# Antibody variants against a prealbumin-like fold domain

A loop serine, flanked by a tyrosine and a pair of glycines, sits at the centre of this site on a prealbumin-like fold domain-containing protein from Bacillales. The binder is an antibody Fv, numbered sequentially along each chain. All structures are predicted, and every outcome is inferred from them rather than measured.

Target sequence: MKSKKGELASLTGQIQKAKGAPKILQAGKYTVGKDLPAGRYLATPVGSGSNFVVWDYSGGLEVNTILGSNGNPSYTFEADDEYTIQTEATVKLSPIQ

Starting design: VH: QVQLQESGPGLVKPSETLSLTCTVSGFFDSDYLWHWVRQAPGKGLEWLGVINLSGRTKYNTPFTSRLTISVDTSKNQFSLKLSSVTAADTAVYYCARAEFDTIDHWGQGTLVTVSS VL: EIVLTQSPDFQSVTPKEKVTITCRASQSIQSYLHWYQQKPDQSPKLLIKHASTLHSGIPSRFSGSGSGTDFTLTINSLEAEDAATYYCQQAYSGPYTFGQGTKLEIK

This is the structural model for those sequences.
């Protein structure tokens, strides 16, 4: 039981690593495919959080949320090349499956 | 100061291809998106499509089979081709610039009439 | 496709009056709604972005409000140069549709 769980956890960690390391983004604007790779992400606030917005390549809204104590503790989204991420506070983007 | 100017033939025969070019003066940056919008006489605004500087497009659903938008960054131009036109395609055609989701500059518009 | 329905289609208005124009979306667009003014024989001009943010250079008598599906453009103390057609546009998801327009005329 423990060795099977340990092996699964290790394989899960290797898959996460292969998809890229987490990114810490200060307040600002970022371009997917330039500032970070395309992929699926879990966004989490590093501090108290604030507005977190993602536009697709055509200017459409992909994400519009508030991260932190006055909003969501985390948010999962898909980021493709040429999406724009705008965050008003520091956020951690962790690649996920 | 950005300025946009539409150019192209004002008269197009039915079944032919409507072709317009928008020439942009001023900053041509990757933060901007480039739209085509039209307005039939006496009617409202109809969104046609958008292109980014890498050439990726999104079109209004009725136009997906007839509409091509392209960009030429070396000339600060983006273009519209609408194939198989009919009288229903008679309109003033506007090019426009958006910063992300917000169109904030419009060309003066050009009337294209579809008539034999 | 997201449909925007404006009300009224037409309104004849006396100067100095308060004017209210509504825009209703067929589904939630959060606050991603813009308002444009188009005077006769002119290109549209951006008035309000993101439901309530006044665009640079637009007189403060214009204001916008709403979120979700119901939005309002308000002109406090109408002026003669405000005679125009007003369009809402959703910028939430493509295709980025416009409302049918609301024409304001001066009495």
């Amino acid at each position: 039981m423990k060795s099977k769980k340990g092996e699964l956890a290790s394989l899960t960690g290797q898959i996460q690593k292969a998809k890229g390391a987490p990114k810490i983004l200060q307040a600002g604007k970022y371009t997917v495919g330039k500032d970070l790779p395309a992929g699926r992400y879990l966004a989490t606030p590093v501090g108290s959080g604030s507005n977190f917005v993602v536009w697709d390549y055509s200017g459409g809204l992909e994400v519009n949320t508030i991260l932190g104590s006055n909003g969501n503790p985390s948010y999962t989204f898909e980021a493709d090349d040429e999406y724009t991420i705008q965050t008003e506070a520091t956020v951690k983007l962790s690649p996920i499956q | 100061q950005v300025q946009l100017q539409e150019s192209g033939p004002g008269l197009v025969k039915p079944s032919e291809t409507l072709s317009l070019t928008c020439t942009v003066s001023g900053f041509f940056d990757s933060d901007y998106l480039w739209h085509w919008v039209r307005q039939a006489p006496g009617k409202g605004l109809e969104w046609l499509g958008v292109i980014n500087l890498s050439g990726r497009t999104k079109y209004n659903t009725p136009f997906t089979s007839r509409l091509t938008i392209s960009v030429d960054t070396s000339k600060n131009q983006f273009s519209l081709k609408l194939s198989s036109v009919t009288a229903a395609d008679t309109a003033v055609y506007y090019c426009a610039r958006a910063e992300f989701d917000t169109i904030d500059h419009w060309g003066q518009g050009t009337l294209v009439t579809v008539s034999s | 496709e997201i449909v925007l329905t404006q009300s009224p289609d037409f309104q004849s208005v006396t100067p100095k009056e308060k004017v209210t124009i509504t825009c209703r979306a067929s589904q939630s667009i959060q606050s991603y709604l813009h308002w444009y003014q188009q005077k006769p024989d002119q290109s549209p001009k951006l008035l309000i972005k993101h439901a309530s943010t006044l665009h640079s250079g637009i007189p403060s008598r214009f204001s916008g409000s709403g979120s979700g599906t119901d939005f309002t453009l308000t002109i406090n103390s109408l002026e003669a140069e405000d005679a125009a057609t007003y369009y809402c546009q959703q910028a939430y998801s493509g295709p980025y549709t416009f409302g049918q327009g609301t024409k304001l005329e001066i009495k």

Binder residues are marked heavy or light; all others belong to the target. Initially, heavy L33, V50 and K58 and light Y96 surround the serine, S58. CDR-H2 reaches E82, CDR-H3 covers W55 and T84, and the light chain meets L61 and N64. Each mutant is compared with its parent, the best design so far.

## Heavy F100L

Heavy F100, in CDR-H3, rests against strand residues K29, W55 and T84. The leucine mutant is superior by the score and becomes the parent. Leucine still covers W55 and T84, while K29 now pairs with heavy E99. Removing the ring may make room for this salt bridge, although hydrogen bonds along the target loop also rearrange.

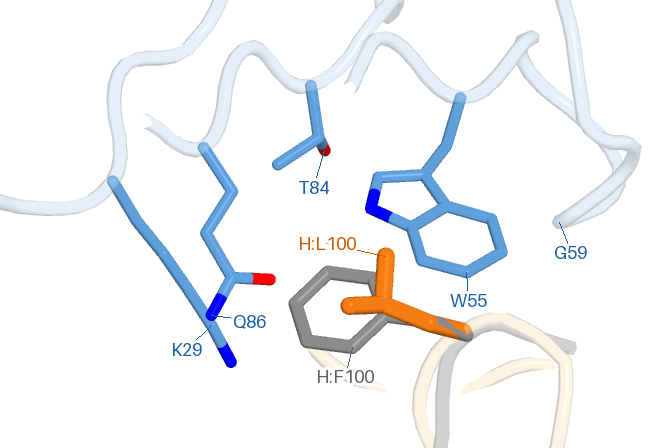
Heavy F100L beside target K29, W55 and T84, with the old side chain gray, the new one orange and target residues blue. Each close-up shows one of several predicted models, with close polar atoms joined by dashes; the text counts only contacts that most of the models share.

## Heavy D101M

Neighbouring heavy D101 only grazes W55 and G59. By the score, methionine is inferior, and aspartate stays. The new side chain lies against G59, as does heavy L100, so the extra bulk may crowd the loop.

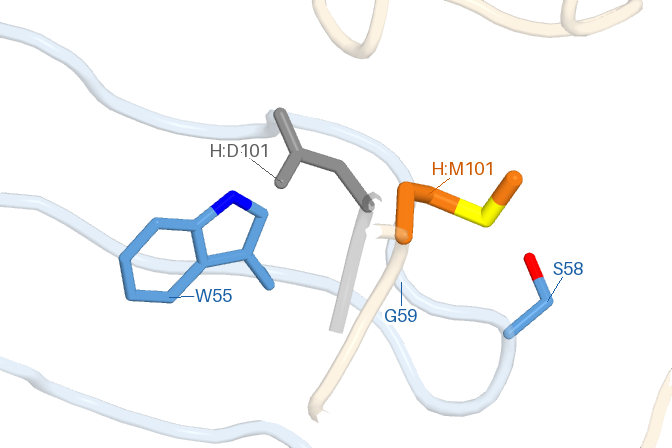
Heavy D101M near target W55, S58 and G59.

## Light Y92F

In CDR-L3, light Y92 leans on L61. Phenylalanine scores about level with the parent and is not adopted. Its ring makes the same contact, suggesting that the hydroxyl contributes little.

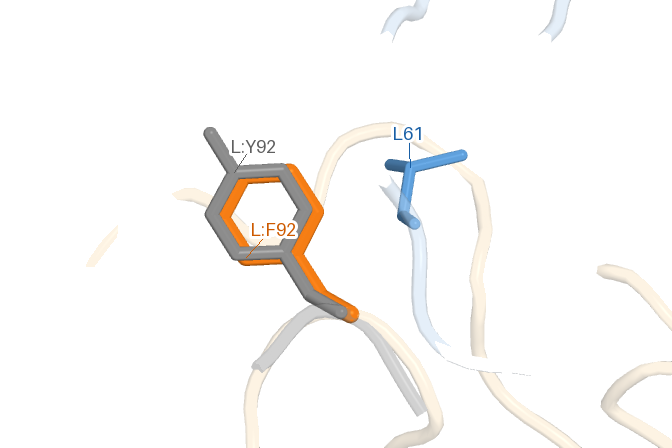
Light Y92F with target L61.

## Heavy L33A

Heavy L33, in CDR-H1, touches S58. The alanine mutant is comparable by the score, so the parent stands. Alanine still meets S58, heavy V50 regains contact with it, and heavy N52 bonds to the Y57 backbone. Losses elsewhere, including the contact between heavy K58 and target S58, may offset these gains.

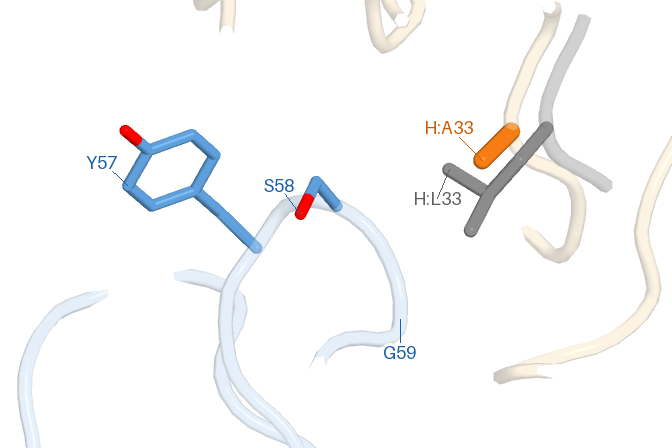
Heavy L33A beside target Y57, S58 and G59.

## Heavy R56Y

Heavy R56, in CDR-H2, lies along Y57, forms salt bridges with D80 and E82, and hydrogen-bonds to the D81 backbone. Tyrosine is far inferior by the score and is discarded. It touches Y57 and E82, but the binder shifts, and heavy N52 and T57 lose hydrogen bonds. A neutral ring probably cannot replace arginine against this acidic cluster.

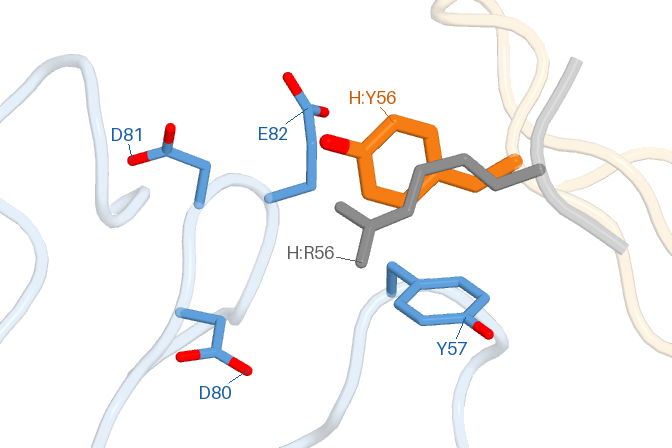
Heavy R56Y among target Y57, D80, D81 and E82.

## Heavy R56K and light Q30F

This mutant changes the same arginine together with light Q30, a CDR-L1 residue hydrogen-bonded to N64. The pair is inferior by the score, and neither is kept. Lysine retains Y57 and the E82 salt bridge but loses D80 and D81, while phenylalanine merely brushes N64. A single amine offers fewer bonding directions than a guanidinium, though either change could be responsible.

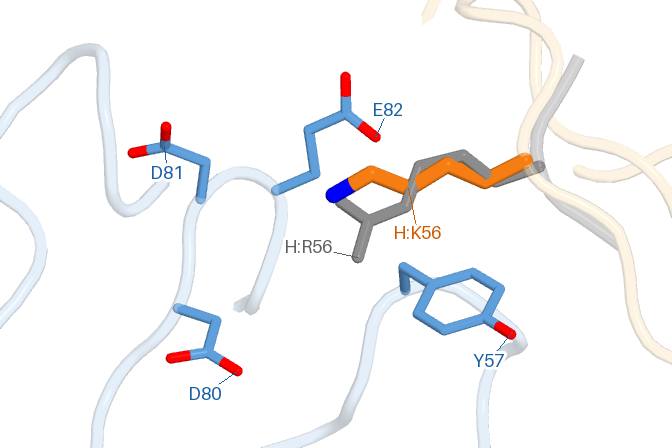
Heavy R56K with target Y57, D80, D81 and E82.

## Heavy S54F

Heavy S54, in CDR-H2, donates a hydrogen bond to E82. With phenylalanine here, the mutant is far inferior by the score, and serine remains. The ring rests on E82 without bonding to it, probably placing rigid, nonpolar bulk where the carboxylate needs water or a polar partner.

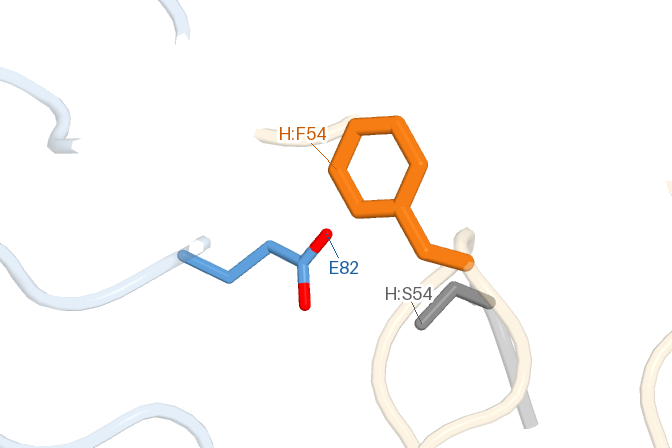
Heavy S54F beside target E82.

## Heavy D101G

Glycine removes the side chain of heavy D101, which skims W55 and G59. The score is essentially unchanged, as is the parent. A faint G59 contact persists; the light chain gains bonds to S58 and L61 but loses one to G59, and heavy R56 releases D80. The aspartate itself appears dispensable.

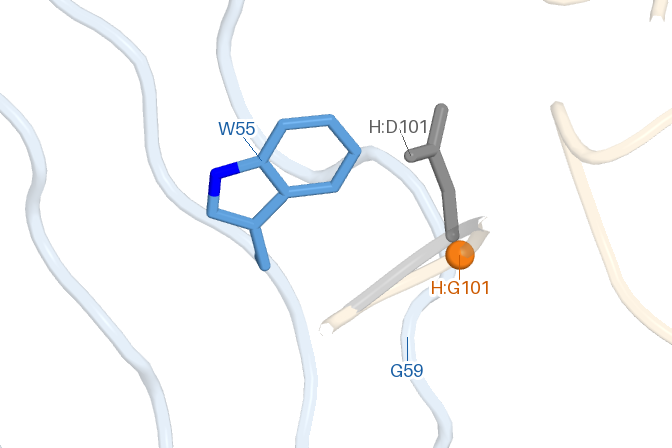
Heavy D101G near target W55 and G59.

## Heavy S54K and light Q30S

Heavy S54 hydrogen-bonds to E82, and light Q30 to N64. Changing both gives a mutant comparable by the score, which is not carried forward. Light S30 preserves the N64 bond, while heavy K54 lies against E82 without a salt bridge. A flexible, positive side chain may be tolerable beside the glutamate, but the two effects cannot be separated.

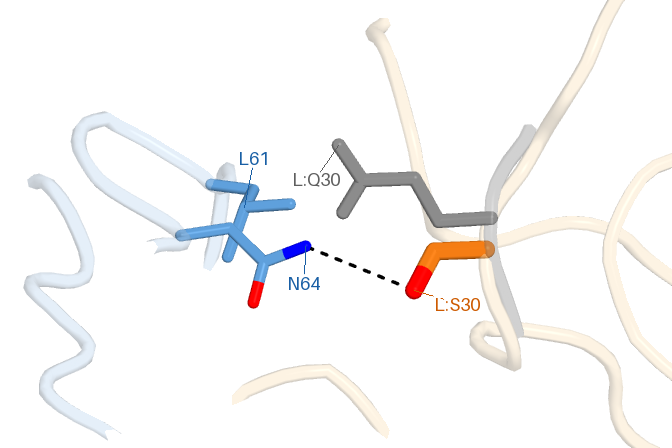
Light Q30S beside target L61 and N64.

## Heavy S54Y

Tyrosine replaces heavy S54, moving the hydroxyl that bonds to E82 onto a ring. By the score it is far inferior, and it is set aside. The ring contacts E82, the hydrogen bond disappears and the binder moves. As with phenylalanine, aromatic bulk seems to fit poorly.

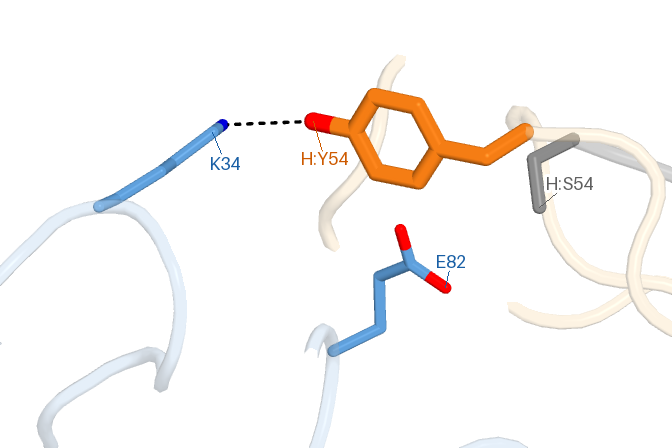
Heavy S54Y with target K34 and E82.

## Heavy K58S and heavy E99D

Heavy K58, in CDR-H2, pairs with D56 and touches Y57 and S58; heavy E99, in CDR-H3, pairs with K29. Shortening both yields a mutant far inferior by the score, so the parent is retained. Heavy D99 keeps its salt bridge, whereas the new serine only grazes target S58. Losing the lysine is the likelier cause, although no mutant isolates it.

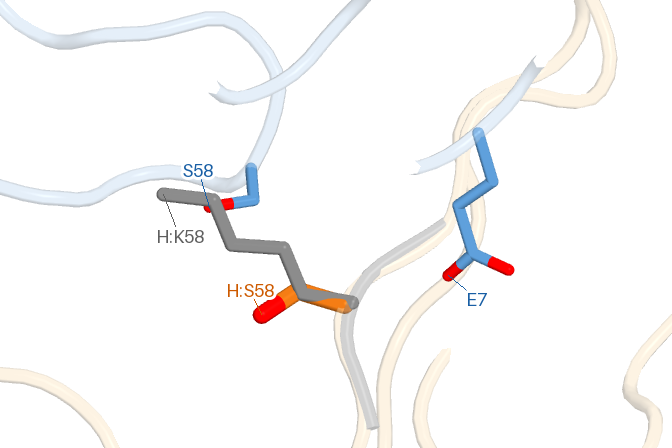
Heavy K58S near target E7 and S58, with the old binder superimposed on the new pose.

## Heavy S54D

Aspartate takes the place of heavy S54, the hydrogen-bond donor to E82. This mutant is far inferior by the score and is dropped. Two carboxylates now sit close together, and their repulsion probably explains why even a small residue fares badly.

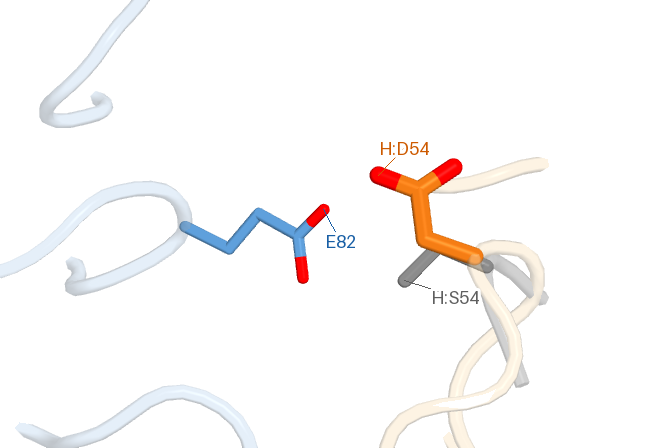
Heavy S54D next to target E82.

## Heavy S30H

Heavy S30, in CDR-H1, has no consistent contact with the target. Histidine leaves the score about where it was and is not retained. It reaches K34 and E82 only marginally, as expected of a peripheral position.

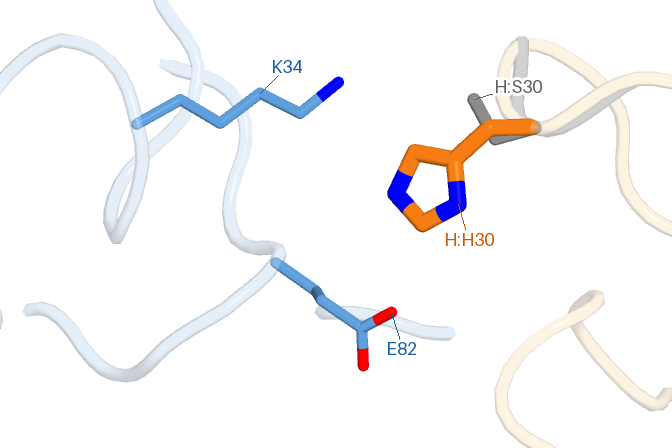
Heavy S30H with target K34 and E82.

## Heavy L33V

Valine shortens heavy L33, which sits against S58. The mutant is superior by the score and takes over as parent. Valine keeps that contact, heavy V50 joins it, and heavy N52 bonds to the Y57 backbone. Alanine makes these gains too, so they are not the whole explanation; valine may admit the loop while filling the space better.

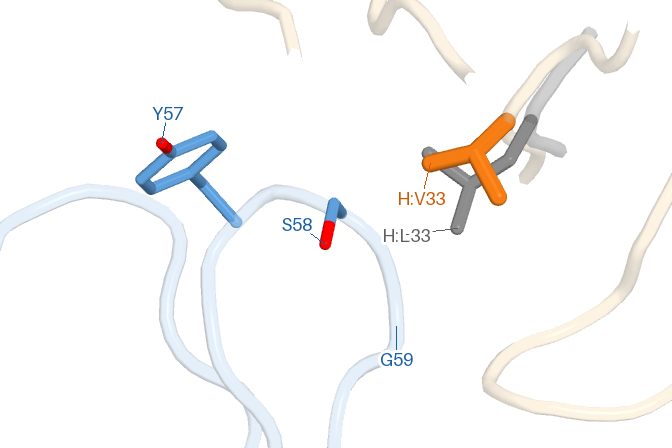
Heavy L33V beside target Y57, S58 and G59.

## Light Q30A and light G94R

Light Q30 bonds to N64, while light G94, in CDR-L3, makes no lasting target contact. Together the changes are superior by the score, and both enter the parent. Light R94 hydrogen-bonds to the backbone and side chain of S58, while light A30 scarcely reaches N64. Heavy T57 loses its bond to Y57, and heavy K58 its contact with target S58. The arginine's bonds plausibly outweigh these losses, but neither change is tested alone.

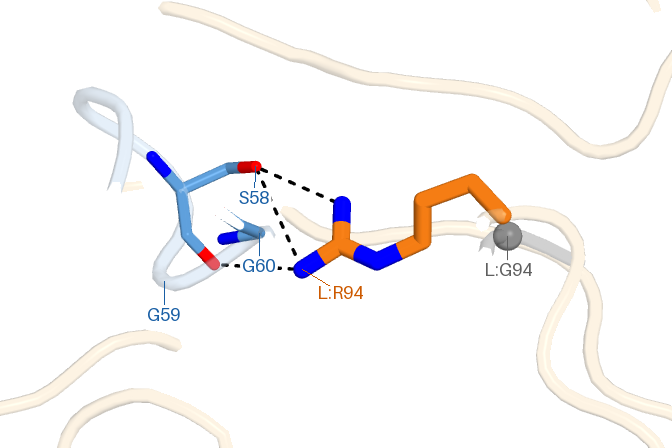
Light G94R near target S58, G59 and G60.

## Heavy S54R and light Y32E

Heavy S54 bonds to E82; light Y32, in CDR-L1, covers L61 and N64 and hydrogen-bonds to the latter. The double mutant proves inferior by the score and is not kept. Heavy R54 forms a salt bridge with E82, but light E32 hardly meets L61 or N64. Losing the aromatic surface may cost more than the bridge returns, though arginine could also carry a penalty.

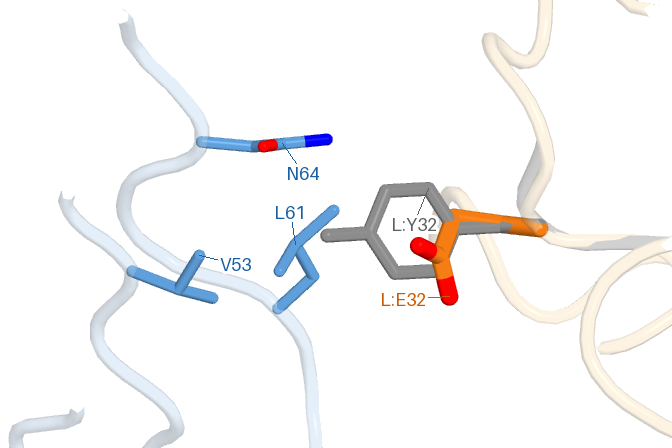
Light Y32E with target V53, L61 and N64.

## Heavy R56I

Isoleucine replaces heavy R56, which engages Y57, D80, D81 and E82. By the score the result is far inferior, and arginine stays. Of those partners only Y57 remains, and a new salt bridge from light R94 to target D56 does not compensate. Nonpolar contact alone appears insufficient here.

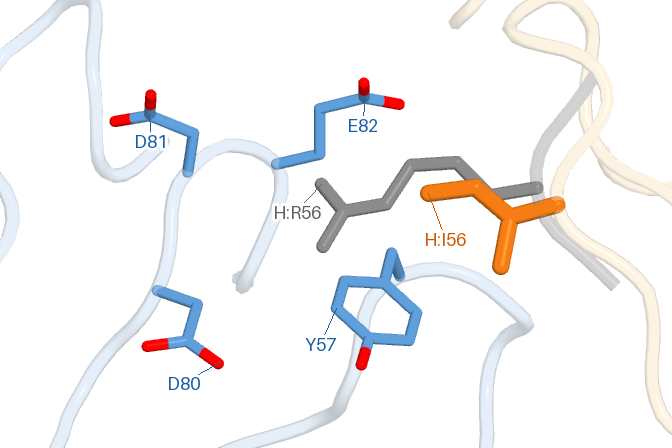
Heavy R56I among target Y57, D80, D81 and E82.

## Heavy L33V and F100L with light Q30A and G94R

The best design overall carries these four changes. It is far superior to the start by the score, and its interface is predicted with confidence.

Final design: VH: QVQLQESGPGLVKPSETLSLTCTVSGFFDSDYVWHWVRQAPGKGLEWLGVINLSGRTKYNTPFTSRLTISVDTSKNQFSLKLSSVTAADTAVYYCARAELDTIDHWGQGTLVTVSS VL: EIVLTQSPDFQSVTPKEKVTITCRASQSIASYLHWYQQKPDQSPKLLIKHASTLHSGIPSRFSGSGSGTDFTLTINSLEAEDAATYYCQQAYSRPYTFGQGTKLEIK

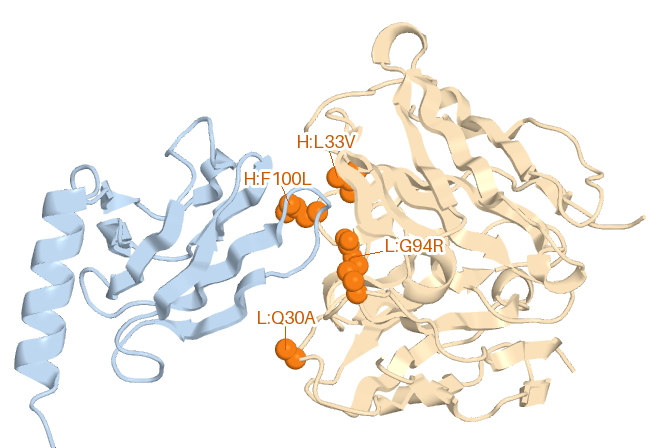
The final complex, with the target pale blue, the binder pale orange and side chains that differ from the start as orange spheres.

At the target's acidic stretch, D80 to E82, the predictions favor arginine at heavy 56, supported by hydrogen bonds from heavy N52 and S54. Around target S58 they favor compact valines at heavy 33 and 50, probably lysine at heavy 58, and arginine at light 94, tested only alongside alanine at light 30. Leucine at heavy 100 suits W55 and T84, while aromatic rings at light 32 and 92 cover L61.

For predicted binding, the changes to avoid are aromatic or acidic residues at heavy 54, uncharged replacements at heavy 56 and methionine at heavy 101. Paired changes also argue, less firmly, against shortening heavy K58 or replacing light Y32 with an acid.